Tuning a nanobody against a cyanobacterial anti-anti-sigma factor

The surface this nanobody covers is mostly helical, with a short stretch of loop alongside, and mixes oily side chains with polar and charged ones. It belongs to the anti-anti-sigma regulatory factor (antagonist of anti-sigma factor) of Cyanobium gracile. Every structure and binding effect described here is computed, and none is measured.

The target sequence: MIHPSGILDEVSGRALLGEVCQALSAGEERVVIACEGITFMDSNGFSALVRCLKKVREAGHRLSLQSPGPQMKMVLEMTGTDKIFEVV

The starting nanobody: EVQLVESGGGTVQPGGSLRLSCEVSGTISSILAMGWDRQAPGKQRELVATINIVGITNYADSVKGRFAISRDKDKNTVYLEMNNLKPEDTAVYYCDVREFFFRSNKKYRSWGQGTQVTVSS

Predicted starting complex, target first:
Amino acid sequence: MIHPSGILDEVSGRALLGEVCQALSAGEERVVIACEGITFMDSNGFSALVRCLKKVREAGHRLSLQSPGPQMKMVLEMTGTDKIFEVV
Amino acid sequence: EVQLVESGGGTVQPGGSLRLSCEVSGTISSILAMGWDRQAPGKQRELVATINIVGITNYADSVKGRFAISRDKDKNTVYLEMNNLKPEDTAVYYCDVREFFFRSNKKYRSWGQGTQVTVSS
């Protein structure tokens, strides 16, 4: 389970993608991002999150978001991606 | 703020095709998604199609497989390719822009003035 914290932006988004790729290289079939520590997500952070989803799906695996906050949920809704991401 | 200019509407026969365009100008860095709504006479405005900043699209069930939304990033223009048009597609089509200002945590939704699409035999 991956625990990003604070602002999900361009820099932290690249770090998150790196952690996802590491989990996939380690053979994880279900990648979970614990979102309760994310206080804010900007457009670059959102783009990184979509890249994470694409990477996991390309490996034939599942990505889940755990406990996304209100601001994160709003970004997912406004971009029309709230139904694409599995929320647990 | 953004300015929206729609074009491409008109009258076609059933089975025909049209391409709608929406040129978006002004401060565009806040845009998360763009798209098209439509409103037929006596009906509520409904979402037709959206495309977000990463290229993910969504369509109303009534237009899936017939309409295609796309974006030209160089001109910041969004298009709606409408194929196999039916009389029920007759409506005013509005360009739709969804903005989110991350630092102020404020969201806005803007529509253009609309372009008429008429499908008649």

Residues are numbered sequentially along each chain, without an antibody numbering scheme. Each round mutates the working design, the best one so far, in its binding loops CDR1, CDR2 and CDR3.

Round 1. Does changing asparagine 52 to tryptophan and valine 54 to asparagine improve binding? Result: No, the prediction is a regression. In CDR2, Asn52 hydrogen-bonds to the backbone of target Thr79, while Val54 rests on target Phe46, Ser47 and Val50. The variant has no reliable modelled position on the target. A bulky ring may crowd the first site, or a polar amide may suit the largely oily second one poorly.

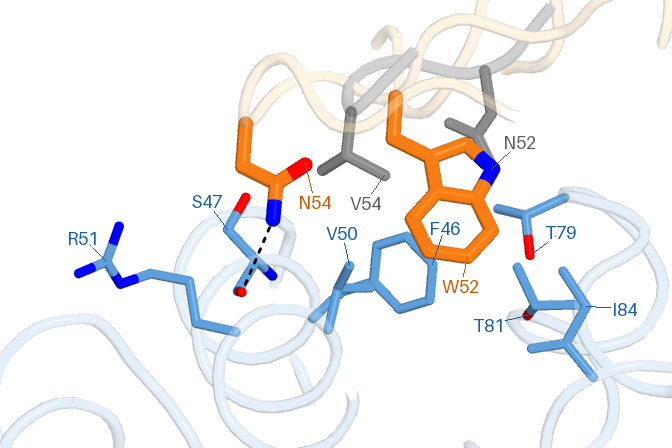
Asparagine 52 to tryptophan and valine 54 to asparagine near target Phe46, Val50 and Thr79, with old side chains gray, new ones orange and target residues blue. Each close-up shows one of several predicted models, with close polar atoms joined by dashes; the text follows the consensus of the predictions, so the two can differ.

Round 2. If we change phenylalanine 100 to tryptophan and phenylalanine 102 to tyrosine, does binding go down? Result: Yes, it is predicted to drop. In CDR3, Phe100 lies against target Gln71, Met74, Val75 and Met78, and Phe102 covers target Phe40 through Ser43. Both replacements add size and a polar group, which these sites may not accommodate, but the variant's placement is too uncertain to tell.

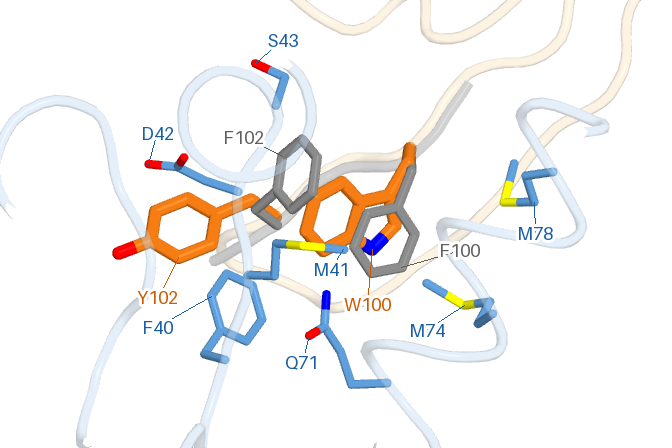
Phenylalanine 100 to tryptophan and phenylalanine 102 to tyrosine near target Phe40, Met41, Met74 and Met78.

Round 3. Is the version with glutamate 99 to lysine and arginine 103 to serine a better binder than the working design? Result: No, it is predicted to be poorer. These CDR3 residues only graze the target, Glu99 at Met78 and Arg103 at Phe40. One mutation reverses a charge and the other removes one. No dependable complex emerges, and such faint contacts do not explain the loss.

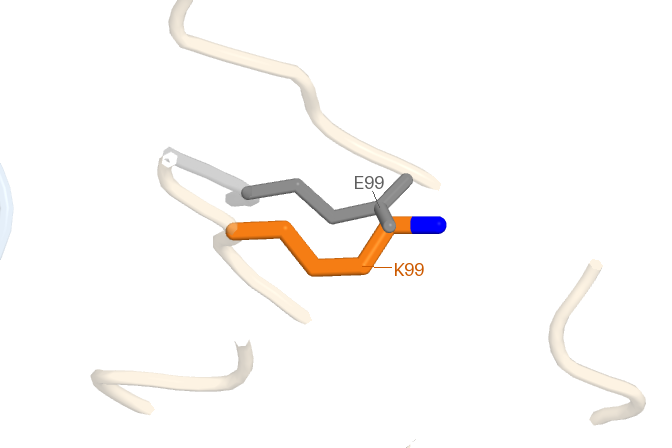
Glutamate 99 to lysine, with no target residue close enough to draw.

Round 4. Should valine 54 to leucine count as a gain-of-binding mutation? Result: No, it loses binding in the prediction. Leucine keeps the oily character that valine offers target Phe46, Ser47 and Val50, but reaches farther. The model cannot settle on a binding position, so perhaps the longer side chain fits badly with the loops as they stand.

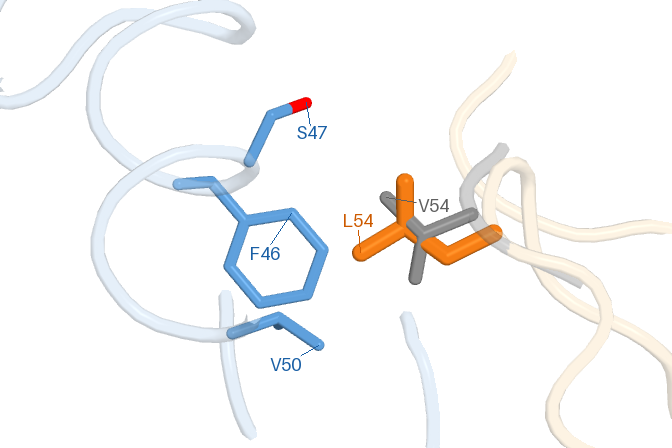
Valine 54 to leucine beside target Phe46, Ser47 and Val50.

Round 5. Which binds more tightly, the working design or a variant with leucine 32 to tyrosine and asparagine 52 to phenylalanine? Result: The working design, by prediction. Leu32 in CDR1 touches target Met78 and Thr79, and Asn52 also meets Thr79. Two aromatic rings could overcrowd that spot, though the variant gives no trustworthy structure to check.

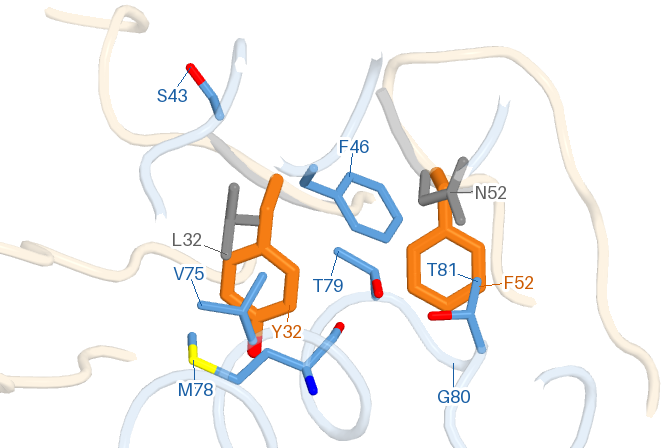
Leucine 32 to tyrosine and asparagine 52 to phenylalanine, overlaid on the earlier pose near target Phe46, Met78 and Thr79.

Round 6. What is the effect of asparagine 52 to histidine with isoleucine 56 to leucine? Result: Negative, as computed. Histidine puts a ring where the binder's amide bonds to target Thr79, and leucine moves the branch point of a CDR2 side chain nestled against target Thr81 and Ile84. Either could disturb the fit, and the new contacts are unresolved.

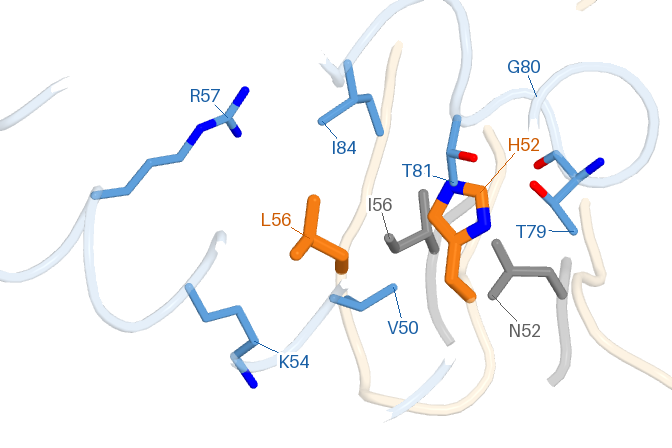
Isoleucine 56 to leucine and asparagine 52 to histidine near target Thr79, Thr81 and Ile84.

Round 7. Does glutamate 99 to glutamine improve binding? Result: Yes, an improvement is predicted, and Gln99 joins the working design. Like glutamate, it just brushes target Met78, and the binder's Phe100 even loses its contact with target Val75. The contacts do not account for the gain. Shedding a negative charge while keeping the side chain's shape may help at this edge of the interface.

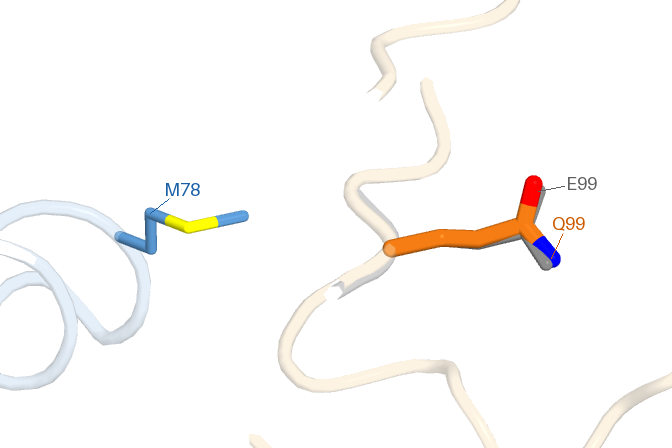
Glutamate 99 to glutamine beside target Met78.

Round 8. If we introduce asparagine 52 to leucine and asparagine 58 to aspartate, does binding go down? Result: Yes, the predicted drop is steep. These CDR2 amides hydrogen-bond to the target backbone at Thr79 and Gly80, respectively. Neither new side chain normally donates a hydrogen bond, which may be why the variant finds no convincing position.

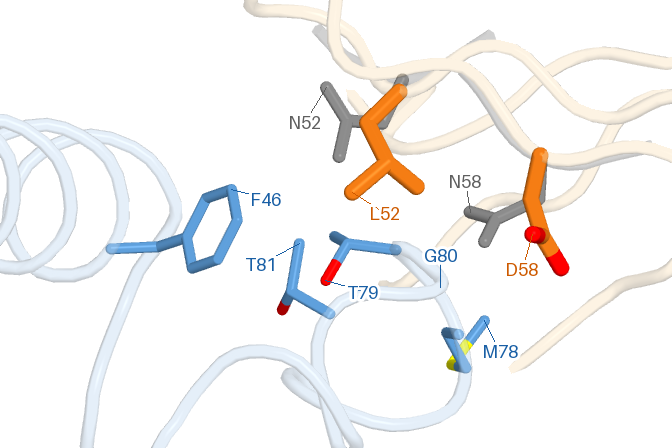
Asparagine 52 to leucine and asparagine 58 to aspartate, overlaid on the earlier pose near target Thr79, Gly80 and Thr81.

Round 9. Do asparagine 52 to proline and phenylalanine 102 to tyrosine make a better binder? Result: No, a far poorer one is predicted. Proline gives up the side-chain bond to target Thr79 and constrains the loop, while tyrosine adds a hydroxyl to the ring lying on target Phe40, Met41 and Asp42. With no clear bound structure, the blame cannot be divided.

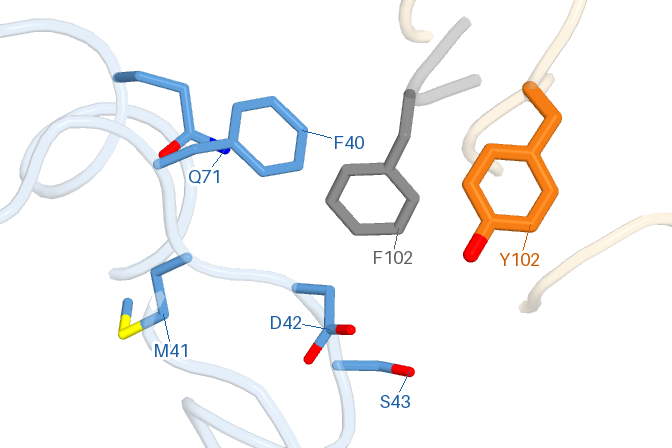
Phenylalanine 102 to tyrosine, overlaid on the earlier pose near target Phe40, Met41 and Asp42.

Round 10. Is asparagine 52 to leucine, on its own, a gain-of-binding mutation? Result: No, it loses a great deal of predicted binding. Leucine is close to asparagine in size but cannot bond to the backbone of target Thr79, and the modelled docking becomes unreliable. In this setting, nothing seems to make up for that bond.

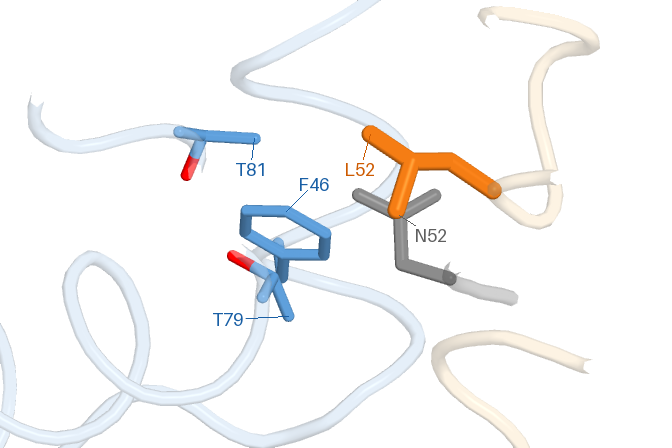
Asparagine 52 to leucine among target Phe46, Thr79 and Thr81.

Round 11. Which holds the target more tightly, the working design or its isoleucine 53 to alanine variant? Result: The working design, by a wide predicted margin. Ile53 in CDR2 leans on target Ser43 and Phe46. Alanine leaves the placement uncertain, probably because one methyl group covers too little of the target's aromatic ring.

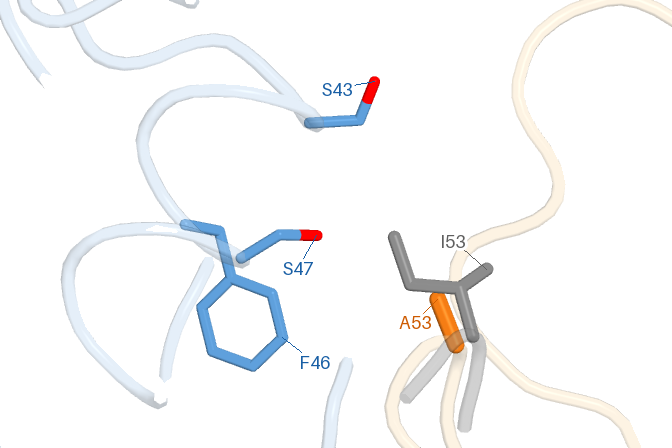
Isoleucine 53 to alanine, overlaid on the earlier pose near target Ser43, Phe46 and Ser47.

Round 12. What is the effect of asparagine 52 to leucine with isoleucine 56 to leucine? Result: Strongly negative, in the model. Asn52's bond to target Thr79 goes, and the side chain facing target Thr81 and Ile84 changes shape. No credible complex appears. Leu52 alone also fares very badly, so all we learn about Leu56 is that it offers no rescue.

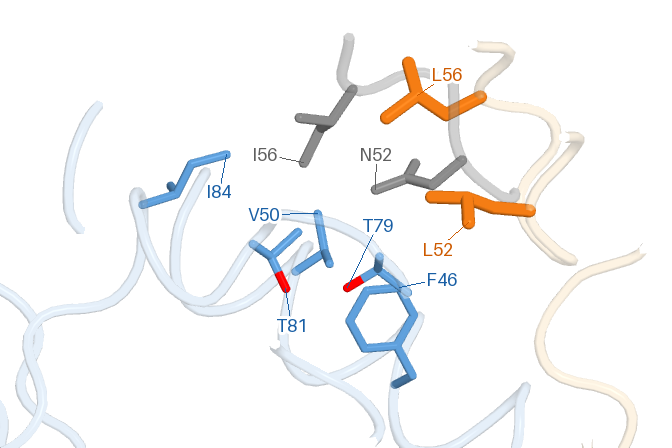
Asparagine 52 to leucine and isoleucine 56 to leucine near target Phe46, Thr79, Thr81 and Ile84.

Round 13. Do alanine 33 to leucine and asparagine 52 to leucine improve binding? Result: Yes, the prediction improves, and both enter the working design. Ala33 in CDR1 hardly reaches target Met78, whereas Leu33 presses on target Thr79. Leu52 gives up the hydrogen bond but sits against target Thr79 and Thr81.

The surrounding contacts shift too. The binder's Leu32 trades target Met78 for Phe46, Val54 trades target Phe46 for Arg51, and Ile53 leaves target Ser43. Binder Arg98 gains a hydrogen bond to the backbone of target Met78. Since Leu52 alone is a predicted loss, Leu33 changes its fortunes, plausibly by completing an oily cluster around target Thr79. Leu33 is not tested alone.

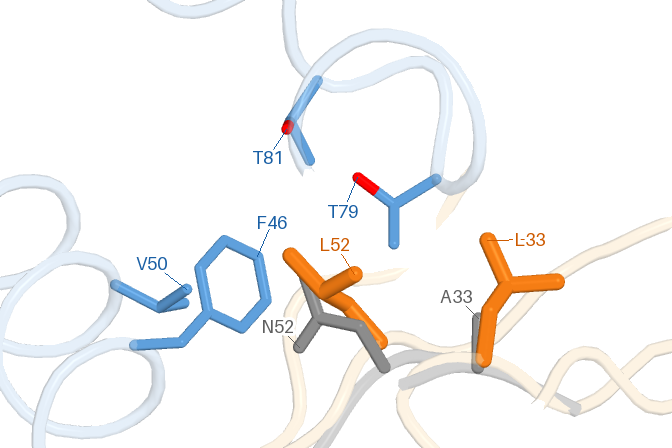
Asparagine 52 to leucine and alanine 33 to leucine near target Phe46, Thr79 and Thr81, with the old binder overlaid on the new pose.

Round 14. If we change leucine 32 to histidine and phenylalanine 102 to alanine, does binding go down? Result: Yes, it falls sharply in the prediction. Leu32 now contacts target Phe46 and Thr79. Phe102 spans target Met41, Asp42, Ser43 and Val75, and its backbone bonds to target Gln71. The variant cannot be placed with confidence, and either the added polarity or the missing ring could be responsible.

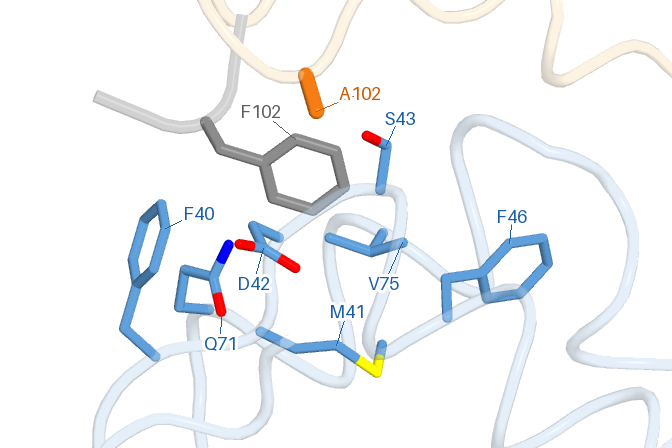
Phenylalanine 102 to alanine near target Met41, Asp42, Ser43, Gln71 and Val75.

Round 15. Is the version with leucine 32 to phenylalanine and isoleucine 53 to leucine the better binder? Result: No, it is computed to be much poorer. Both original residues touch target Phe46, with Leu32 also on target Thr79 and Ile53 on target Ser47. The replacements stay hydrophobic yet yield no well-defined complex, suggesting that shape matters at one or both positions.

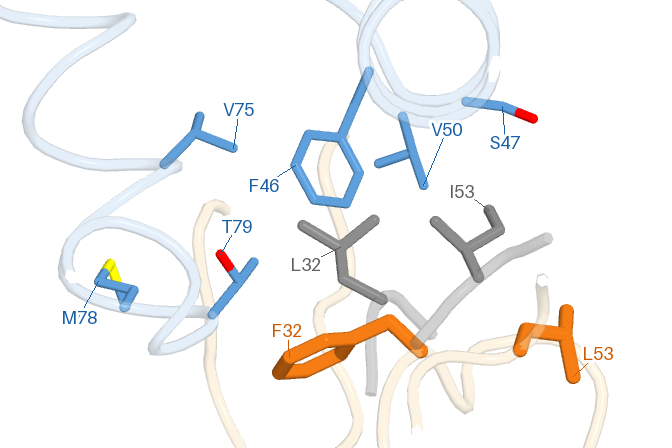
Leucine 32 to phenylalanine and isoleucine 53 to leucine near target Phe46, Ser47 and Thr79.

Round 16. Should leucine 32 to aspartate count as a gain of binding? Result: No, a large loss is predicted. The binder's position becomes unclear, likely because a carboxylate is costly to bury against target Phe46 and Thr79, where leucine supplies a nonpolar surface.

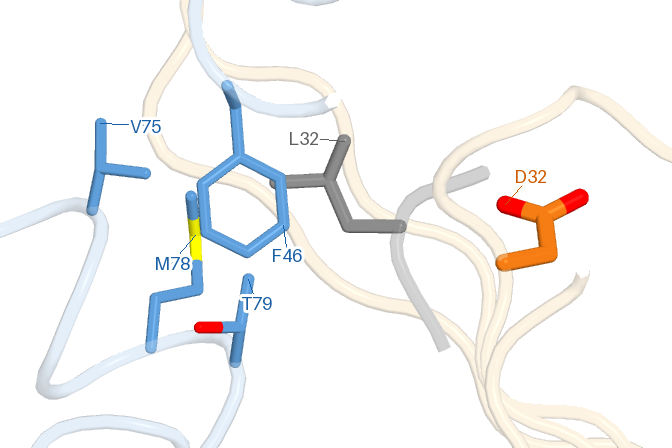
Leucine 32 to aspartate near target Phe46, Met78 and Thr79.

Round 17. Which binds more tightly, the working design or a variant with valine 54 to leucine and lysine 107 to arginine? Result: The variant, by a large predicted margin, and it becomes the working design. Leu54 keeps valine's contacts with target Ser47, Val50 and Arg51, and its backbone adds a hydrogen bond to target Lys54. Arg107 in CDR3 lies on target Met78, as lysine did. The binder's Ile53, Phe102 and Asn105 pick up target Val50, Phe46 and Met74, respectively.

Leu54 alone is a predicted loss in round 4. The contacts rearranged in round 13 may give it room, but Arg107 arrives with it, so neither can take sole credit.

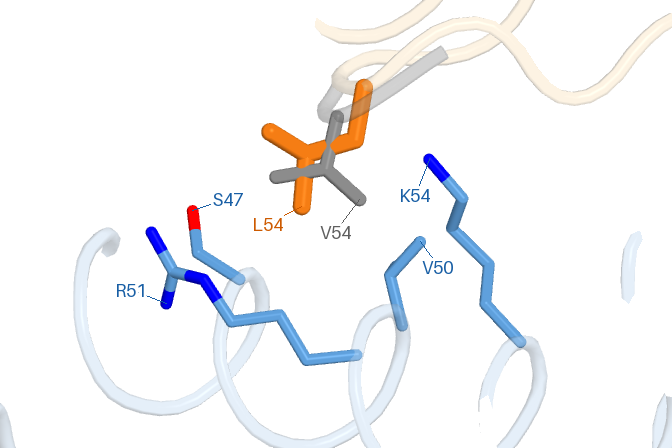
Valine 54 to leucine beside target Ser47, Val50, Arg51 and Lys54.

That variant is the best design overall, carrying Leu33, Leu52, Leu54, Gln99 and Arg107. Its predicted binding is far better than the starting nanobody's, though the modelled interface is only moderately certain.

The final sequence: EVQLVESGGGTVQPGGSLRLSCEVSGTISSILLMGWDRQAPGKQRELVATILILGITNYADSVKGRFAISRDKDKNTVYLEMNNLKPEDTAVYYCDVRQFFFRSNKRYRSWGQGTQVTVSS

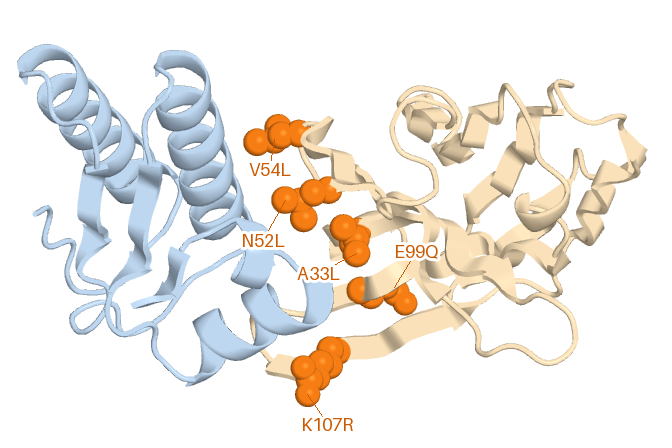
The whole final complex, with the target pale blue, the binder pale orange and side chains that differ from the start as orange spheres.

So what does this target want? The predictions favor medium-sized aliphatic side chains over its Phe46, Val50 and Thr79, supplied by the binder's Leu32, Leu33, Leu52, Ile53 and Leu54, with Ile56 reaching target Val50, Leu53 and Lys54. Leu52 is favored only alongside Leu33, and Leu54 only with the other retained mutations.

In CDR3, the predictions favor keeping Phe100 on target Met74, Val75 and Met78, Phe102 on target Met41 through Ser43 and Phe46, and a neutral glutamine at 99. Polar side chains complete the modelled interface: binder Arg98 bonds to the backbone of target Met78, Asn105 bonds to target Gln71, and Arg107 rests on target Met78.

On the binder, the clearest things to avoid are a negative charge at 32 and a very small side chain at 53. Rings at 32 or 52 and replacements for either CDR3 phenylalanine also accompany predicted losses, though always with a second mutation.